# A minibinder against a GntR family transcriptional regulator

The starting design was a helical minibinder of 74 residues, set against a GntR family transcriptional regulator from Pseudomonadota.

Target sequence: MPDDSLQITPQPVRRQVEERLREAIITSRFMPGEHLSDRMLCDLFGVSRGVIREAVRLLEAEGLVIVVPNRGPFVAYLSAAEATQVYEVRGVLEALAGHGFAERASTEEVAELRAVFEEIAATRPGADRMALLTLKRRFYDVLLRGCRNSYVARMLDQLLNRNSQLRATTLSDPTRLPHTVEEIRRIVEAVERRDAEGAWQACRDHVAQAARVALRILNERAATGGPAPARRPAARRRAG

Starting binder: MLTKAEKFRRELNKLARELAKGLDDEEARKLARKLVNAFSDPDGYGEMEEEIGEDAVEKLQAKLRKIWNKYFAQ

Co-folded model of the target and the binder:
Amino acid sequence: MPDDSLQITPQPVRRQVEERLREAIITSRFMPGEHLSDRMLCDLFGVSRGVIREAVRLLEAEGLVIVVPNRGPFVAYLSAAEATQVYEVRGVLEALAGHGFAERASTEEVAELRAVFEEIAATRPGADRMALLTLKRRFYDVLLRGCRNSYVARMLDQLLNRNSQLRATTLSDPTRLPHTVEEIRRIVEAVERRDAEGAWQACRDHVAQAARVALRILNERAATGGPAPARRPAARRRAG
Amino acid sequence: MLTKAEKFRRELNKLARELAKGLDDEEARKLARKLVNAFSDPDGYGEMEEEIGEDAVEKLQAKLRKIWNKYFAQ
């Protein structure tokens, strides 16, 4: 048989399925932990199994899908207890990134951070959530580059899958955006002043506010039924 | 006024009564909780699939997703 890896797949259809499936997960059209069977997705999107499997693979790499051996793909699930632990680590790592950025970033990087913030601040309520998530990712990419500590970036990258889901969760609250803008403004102003301690505190505060919103939403969703089986929360503290 | 979670649970109890006749309130709550666990946990999903089959579990998942979307989709 010819090598199937040489076959060309139409990119616009595959990209459309990937984008729409991502949006559906981010906007909570699937239940957390829901099974994403090939058959169900093929029926929903009207495409072949090959297109679905490729889209699922890409979303797994982004952390929005978990593939469980012998059971297939599921919408990524994060309990309030697990989210608390993630936010505790994020709080420290992001605060360290802000501190390091204030001390070590170039003037060009400070200007770049301000420019990304201005795009975030110009975002209107109801705007495309994927565009907003992209802007926030750009903000943190600049912040992590300028902090000049590659291990902060590496450790946060290990949390990337969970961070994507948590950011999407907080953006599902339509009142969150103005508060996010104000919190990020304080980070930008601190780094512009080269105030490393202020940048630490502003980043830590931003993560704490994001945690409060995310945990409220996650706890509301958990109240829809019984708790997840066999999982005991160990943490009793929120980040912040 | 009911929270979104409380409204979701009310509809799950109605679904449970549609799936099995004669349930009292506690029995309906137990079945509704079993349904949520089956569709929020891969082990629960696998157990349900083994018990009632792939076609039946997919139909139940679609019903739960419809109820979920009413209260939690944006």

Binder helix 4 ran along the target from Thr27 to Arg39, a stretch that is mostly loop. Helix 3 met the target's strand residues Val68, Arg71 and Phe74, while helices 1 and 2 lay near target Thr224 and Gly225. All structures and effects on binding were computed, not measured, with each outcome reflecting a prediction of interface quality. Every variant was made from, and compared with, the best binder so far, called the incumbent.

## Helices 2 to 4 along the target loop

The first variant changed Asp55 to Val and Glu58 to Lys, and predicted affinity fell sharply. Both helix 4 carboxylates had formed salt bridges with target Arg39, and Glu58 had hydrogen-bonded to target Ser37. The variant could not be placed reliably, plausibly because it left the arginine facing a like charge.

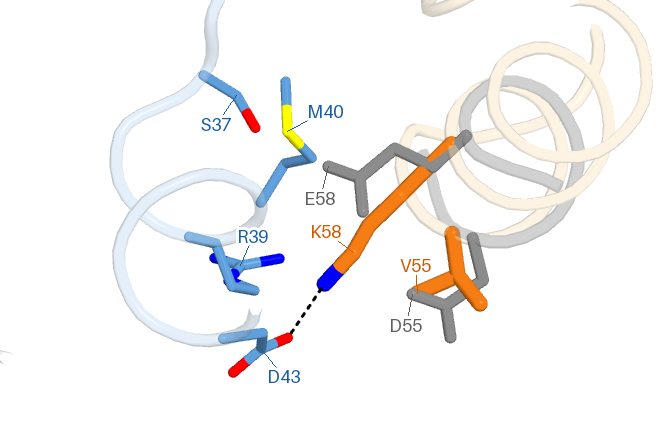
Asp55 to Val and Glu58 to Lys near target Ser37 and Arg39, with old side chains gray, new ones orange and target residues blue. These views use one predicted model apiece and draw its polar contacts as dashes; the text follows the consensus of the predictions, so the two can differ.

Phe39 to Tyr with Tyr45 to Met came out behind in the prediction. On helix 2, Tyr39 still lay against target Met31 and also reached Glu34. On helix 3, Met45 stayed against target His35 and Phe74 but lacked the tyrosine's hydrogen bond to His35, one possible cause.

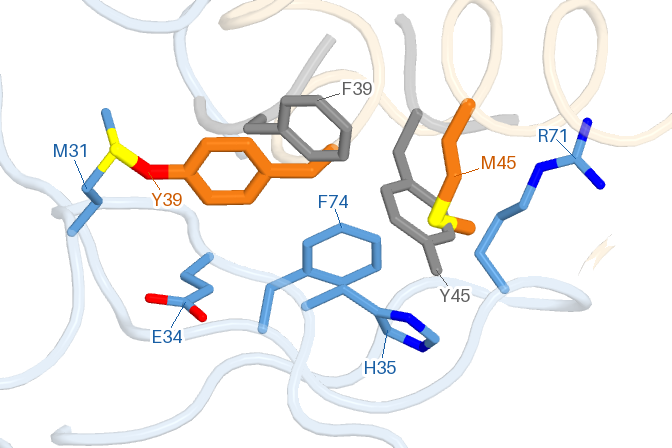
Phe39 to Tyr and Tyr45 to Met, with target Met31, Glu34, His35 and Phe74.

With Leu64 to Val and Phe72 to His, both on helix 4, predicted affinity rose, making this the incumbent. Val64 kept the leucine's contact with target Met31. His72 left target Thr224 and only grazed its new neighbours, while helix 1 lost contacts around target Ala223. These changes did not explain the gain.

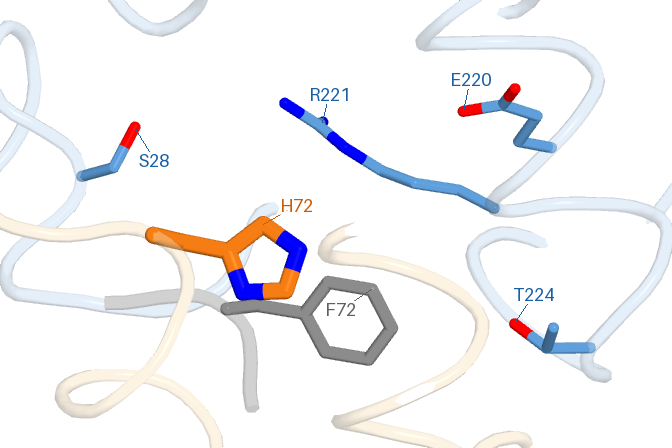
Phe72 to His among target Ser28, Glu220, Arg221 and Thr224.

## The target's strands and its helix ending at Thr224

Tyr45 to Asn was expected to reduce affinity. Asparagine still touched target His35 and Phe74, but the hydrogen bond to His35 disappeared, perhaps because the shorter side chain could not reach as far as the hydroxyl.

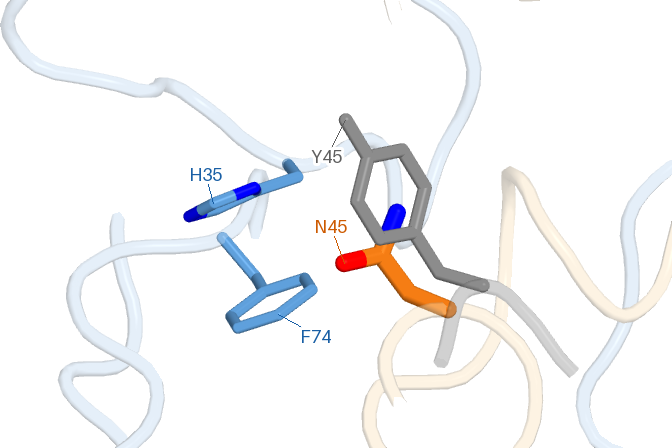
Tyr45 to Asn beside target His35 and Phe74.

Predicted affinity decreased with Arg9 to Ile and Val64 to Ile. Position 9, on helix 1, still rested on target Thr224, and position 64 on target Met31, so the contacts offered no reason.

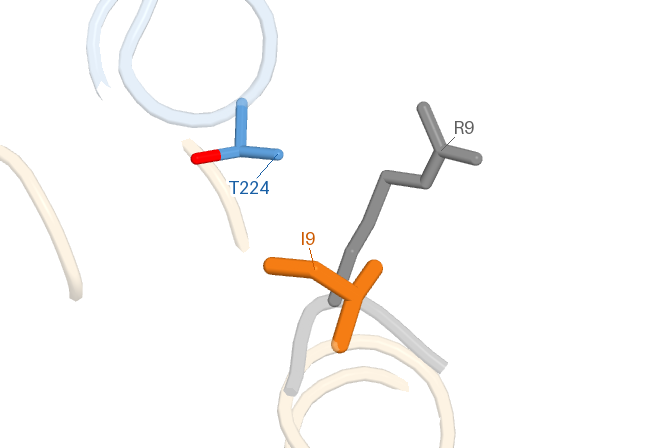
Arg9 to Ile beside target Thr224.

Tyr45 to Met, this time alone, came out far behind in the prediction. Methionine touched target His35 but lost both the hydrogen bond to it and the packing against target Phe74. Together with the asparagine variant, this suggested that the site suited an aromatic ring bearing a polar tip.

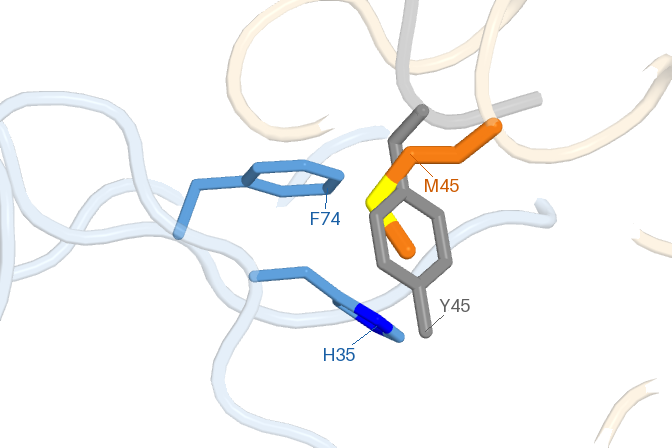
Tyr45 to Met beside target His35 and Phe74.

The variant carrying Asp41 to Tyr and His72 to Leu was expected to be a much weaker binder. Loop position 41 moved from target Arg232 to Tyr77, while Leu72, like the histidine, made only glancing contact. Neither mutation could be singled out.

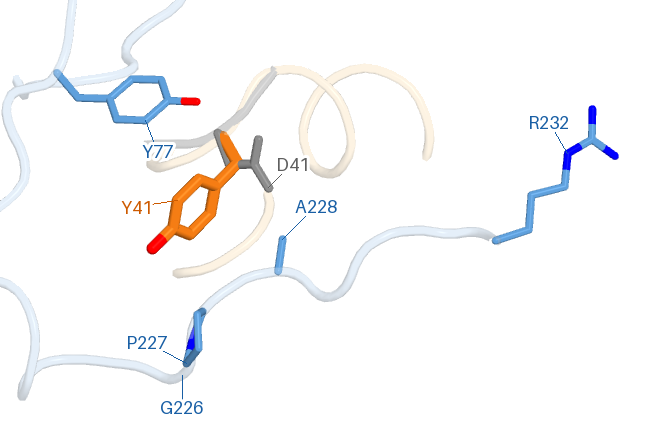
Asp41 to Tyr with target Tyr77, Pro227 and Arg232.

When Gly46 was changed to Lys, predicted affinity fell. This helix 3 glycine had scarcely reached target Arg71, whereas lysine lay against it, probably bringing positive charges uncomfortably close.

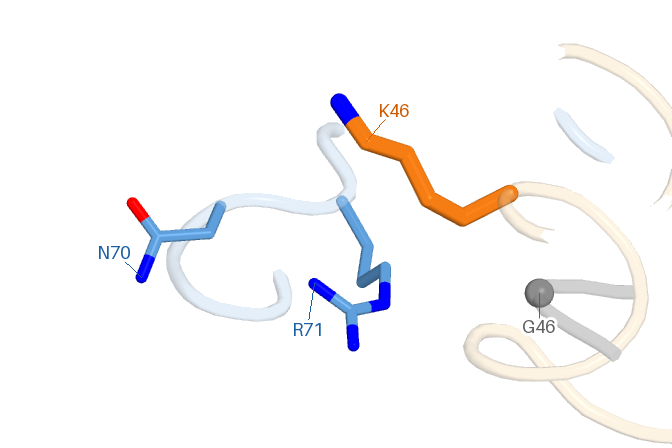
Gly46 to Lys near target Asn70 and Arg71.

## Around target Met31 and Gly225

Ala5 to Thr with Trp68 to Ala was expected to reduce affinity greatly. Ala5 had rested on target Glu220 and Thr224. Trp68, on helix 4, had covered target Met31, Pro32 and Arg221 and hydrogen-bonded to the Ser28 backbone. No dependable binding arrangement emerged. Losing the large indole seemed the likelier cause, although that mutation was not isolated.

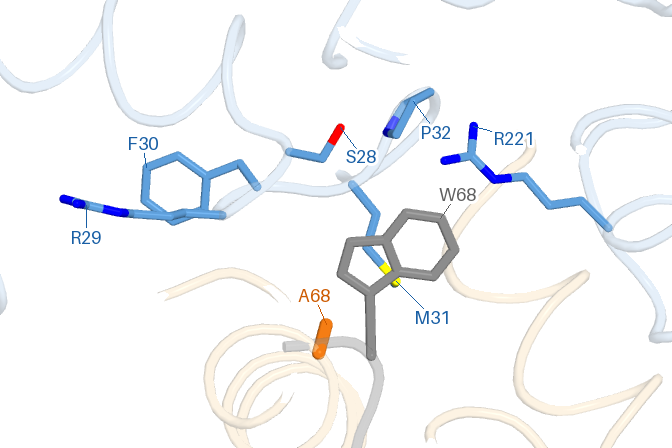
Trp68 to Ala with target Ser28, Met31, Pro32 and Arg221.

Val36 to Gly left predicted affinity about the same, and the incumbent stayed. Valine's packing on target Gly225 dwindled to a light touch, suggesting that this helix 2 contact contributed little.

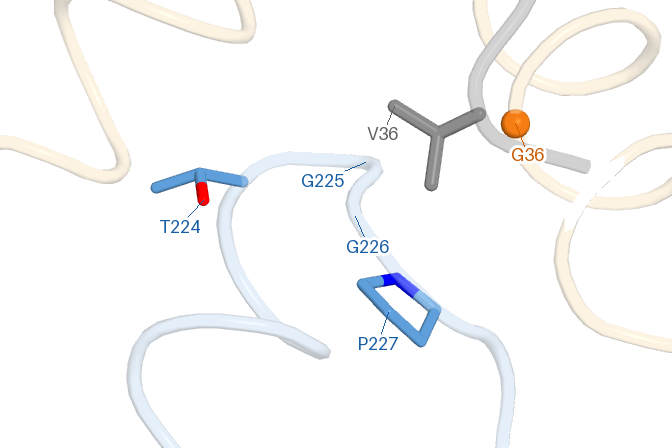
Val36 to Gly along target Thr224 to Pro227.

Predicted affinity decreased steeply with Trp68 to Lys and Ala73 to Gln. Ala73 had lain against target Arg29, near the loop residues under the tryptophan, and the variant's position became uncertain. Lysine, like alanine, lacks a broad ring, which may explain why both pairs fared alike.

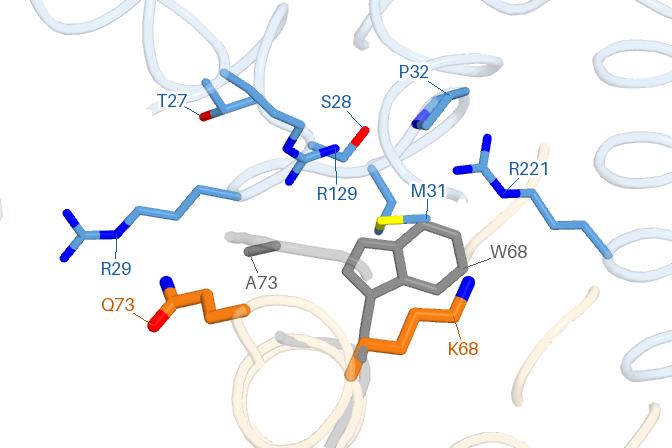
Trp68 to Lys and Ala73 to Gln near target Ser28, Arg29, Met31 and Pro32.

## Target His35 and the neighbouring strands

Gln61 to Asn made predicted affinity fall sharply. From helix 4, glutamine had packed against target Glu34 and His35 and hydrogen-bonded to the His35 backbone. Asparagine offers the same amide on a chain one methylene shorter, yet gave no convincing complex, so reach probably mattered.

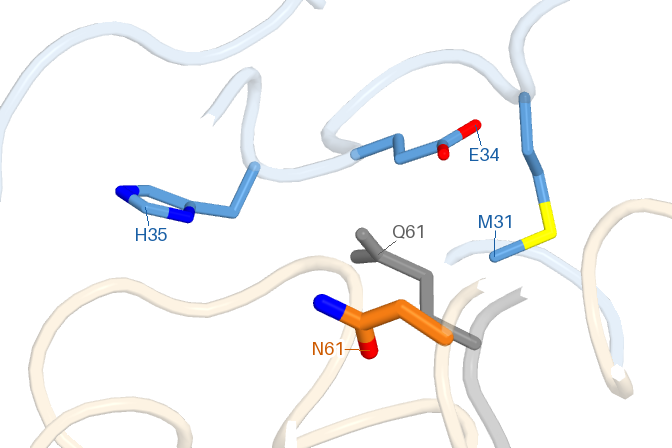
Gln61 to Asn near target Met31, Glu34 and His35.

Phe8 to Ile combined with Gln61 to Asn came out far behind in the prediction. Phe8 had no persistent target contact in the incumbent. The binder again lacked a reliable placement, which shortening Gln61 had been enough to cause.

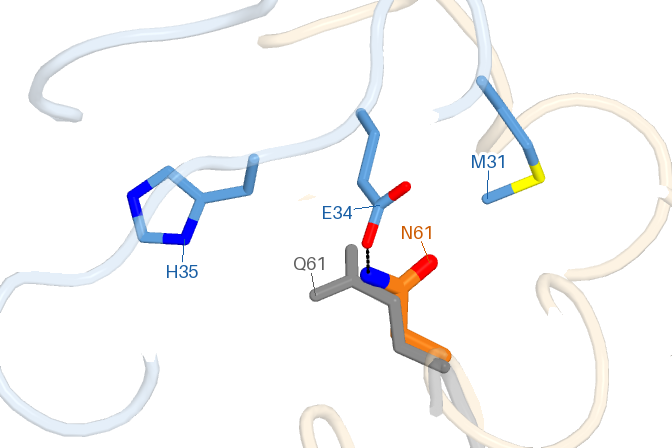
Gln61 to Asn in the paired variant, with target Met31, Glu34 and His35.

Pro42 to Tyr with Ala73 to Trp was expected to give a much weaker binder. Pro42, on helix 3, had fitted against target Val68 and Phe74, its backbone hydrogen-bonding to Arg71. Tyrosine lost that bond and added target Gly33 and Ile66, while Trp73 spread beyond target Arg29 to Thr27 and Arg129. The binder shifted, suggesting that the extra bulk disturbed its fit.

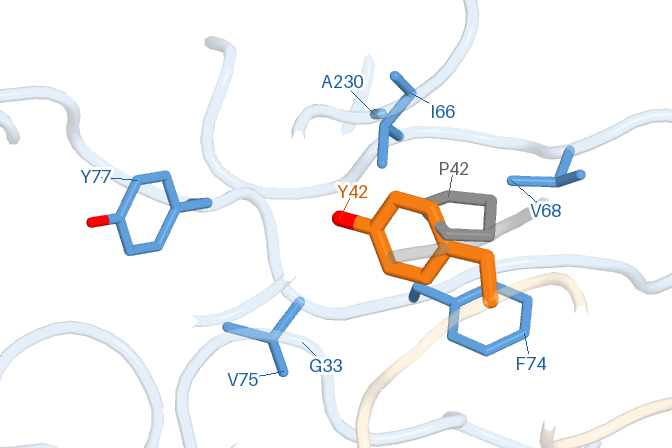
Pro42 to Tyr among target Gly33, Ile66, Val68 and Phe74.

## The target's C-terminal helix and tail

Ala5 to Asp with Asn37 to His was expected to enhance affinity, and both were carried forward. Position 5 exchanged packing on target Glu220 and Thr224 for a salt bridge with Arg221, while position 37 had no lasting target contact before or after. Binder Phe8 also gained target Met31, and binder Arg65 gained target Met40. The charge pair was a plausible contributor, but was not tested alone.

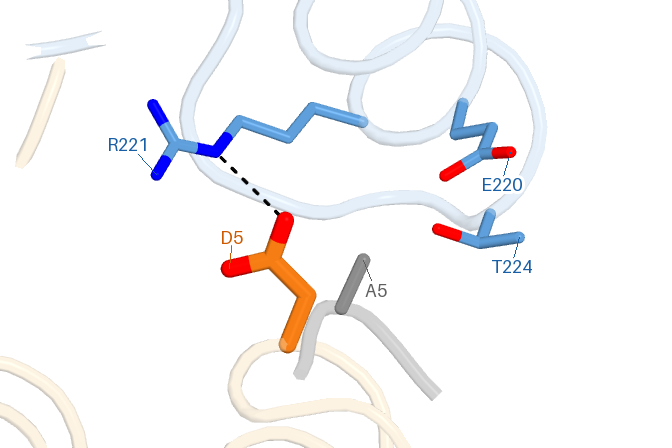
Ala5 to Asp near target Glu220, Arg221 and Thr224.

With Asp41 to Ile, predicted affinity decreased greatly. Both residues only skimmed the target, but the binder moved: its Ser40 and Trp68 lost target Pro227, and its Asp5 approached the like charge of target Glu220. As the tyrosine variant also hinted, aspartate may have supported the shape of the binder's loop.

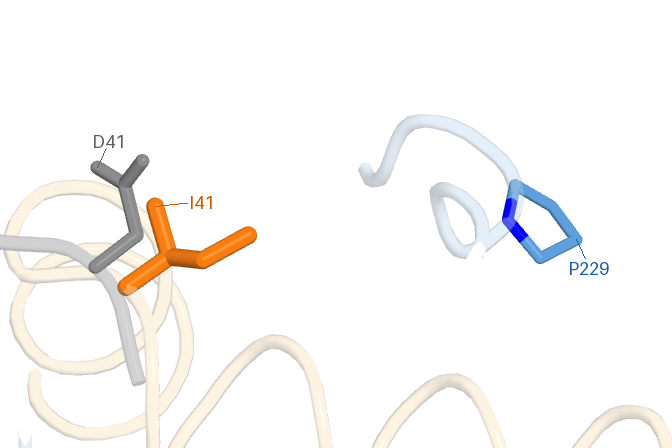
Asp41 to Ile near target Pro229.

Reverting Asp5 to Ala and His72 to Phe came out about level in the prediction, so the incumbent was kept. The salt bridge to target Arg221 and His72's backbone hydrogen bond to target Arg129 gave way to packing around target Glu220, Ala223 and Thr224. The two arrangements appeared to serve similarly well.

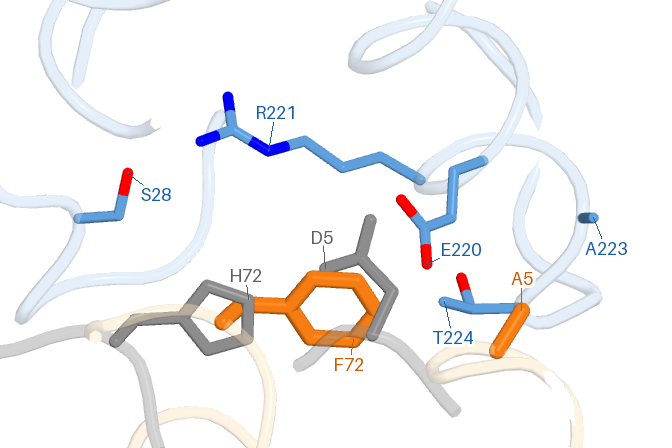
Asp5 to Ala and His72 to Phe with target Glu220, Arg221, Ala223 and Thr224.

Glu6 to Gln came out ahead in the prediction and became the incumbent. The helix 1 glutamate had made no stable contact, and glutamine merely brushed target Thr224. Elsewhere, binder Phe8 gained target Pro227 and binder Val36 gained target Gly225, so removing the charge may have helped indirectly.

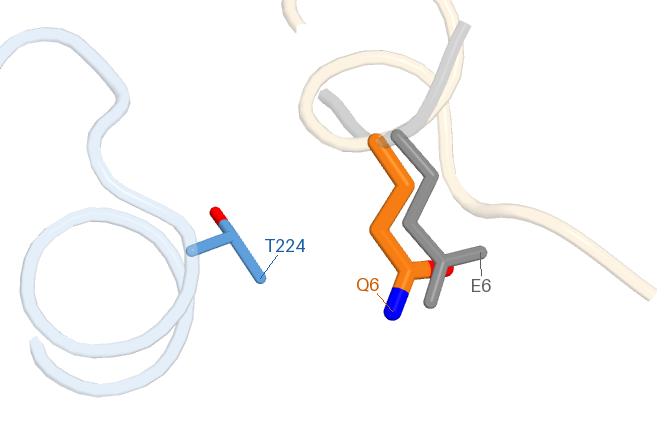
Glu6 to Gln beside target Thr224.

## The whole interface

That last incumbent was the best design, and came out far ahead of the start in the prediction. It carried Ala5 to Asp, Glu6 to Gln, Asn37 to His, Leu64 to Val and Phe72 to His.

Final binder: MLTKDQKFRRELNKLARELAKGLDDEEARKLARKLVHAFSDPDGYGEMEEEIGEDAVEKLQAKVRKIWNKYHAQ

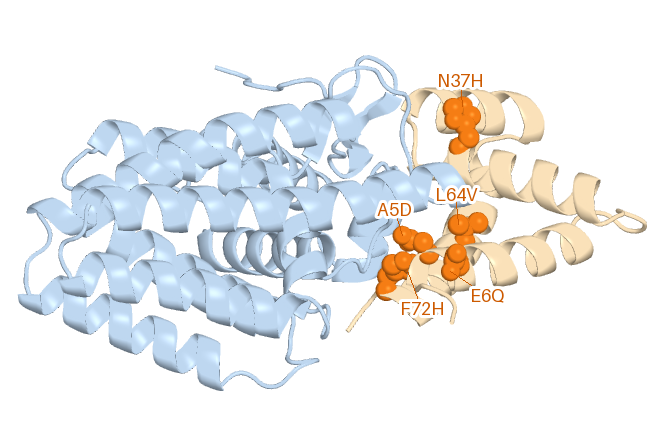
The final complex, with the target pale blue, the binder pale orange and side chains that differ from the start as orange spheres.

The predictions favored a binder that preserved its hold on the target's Ser28 to Arg39 stretch. That meant a glutamine at 61 long enough to reach the target's His35 backbone, and a tyrosine at 45 spanning target His35 and Phe74. Paired mutations also pointed, less directly, to a broad aromatic at 68 over target Met31 and Pro32, acids at 55 and 58 facing target Arg39, and a compact proline at 42.

Predicted gains came mostly from polar changes at the rim, including a neutral amide at 6, although Asp5 with His72 did about as well as Ala5 with Phe72. The predictions disfavored shortening Gln61, removing the ring at 45, and putting a hydrophobic residue at 41 or a positive charge beside target Arg71. Added bulk at 42 and 73 together was also disfavored, even though it touched more of the target.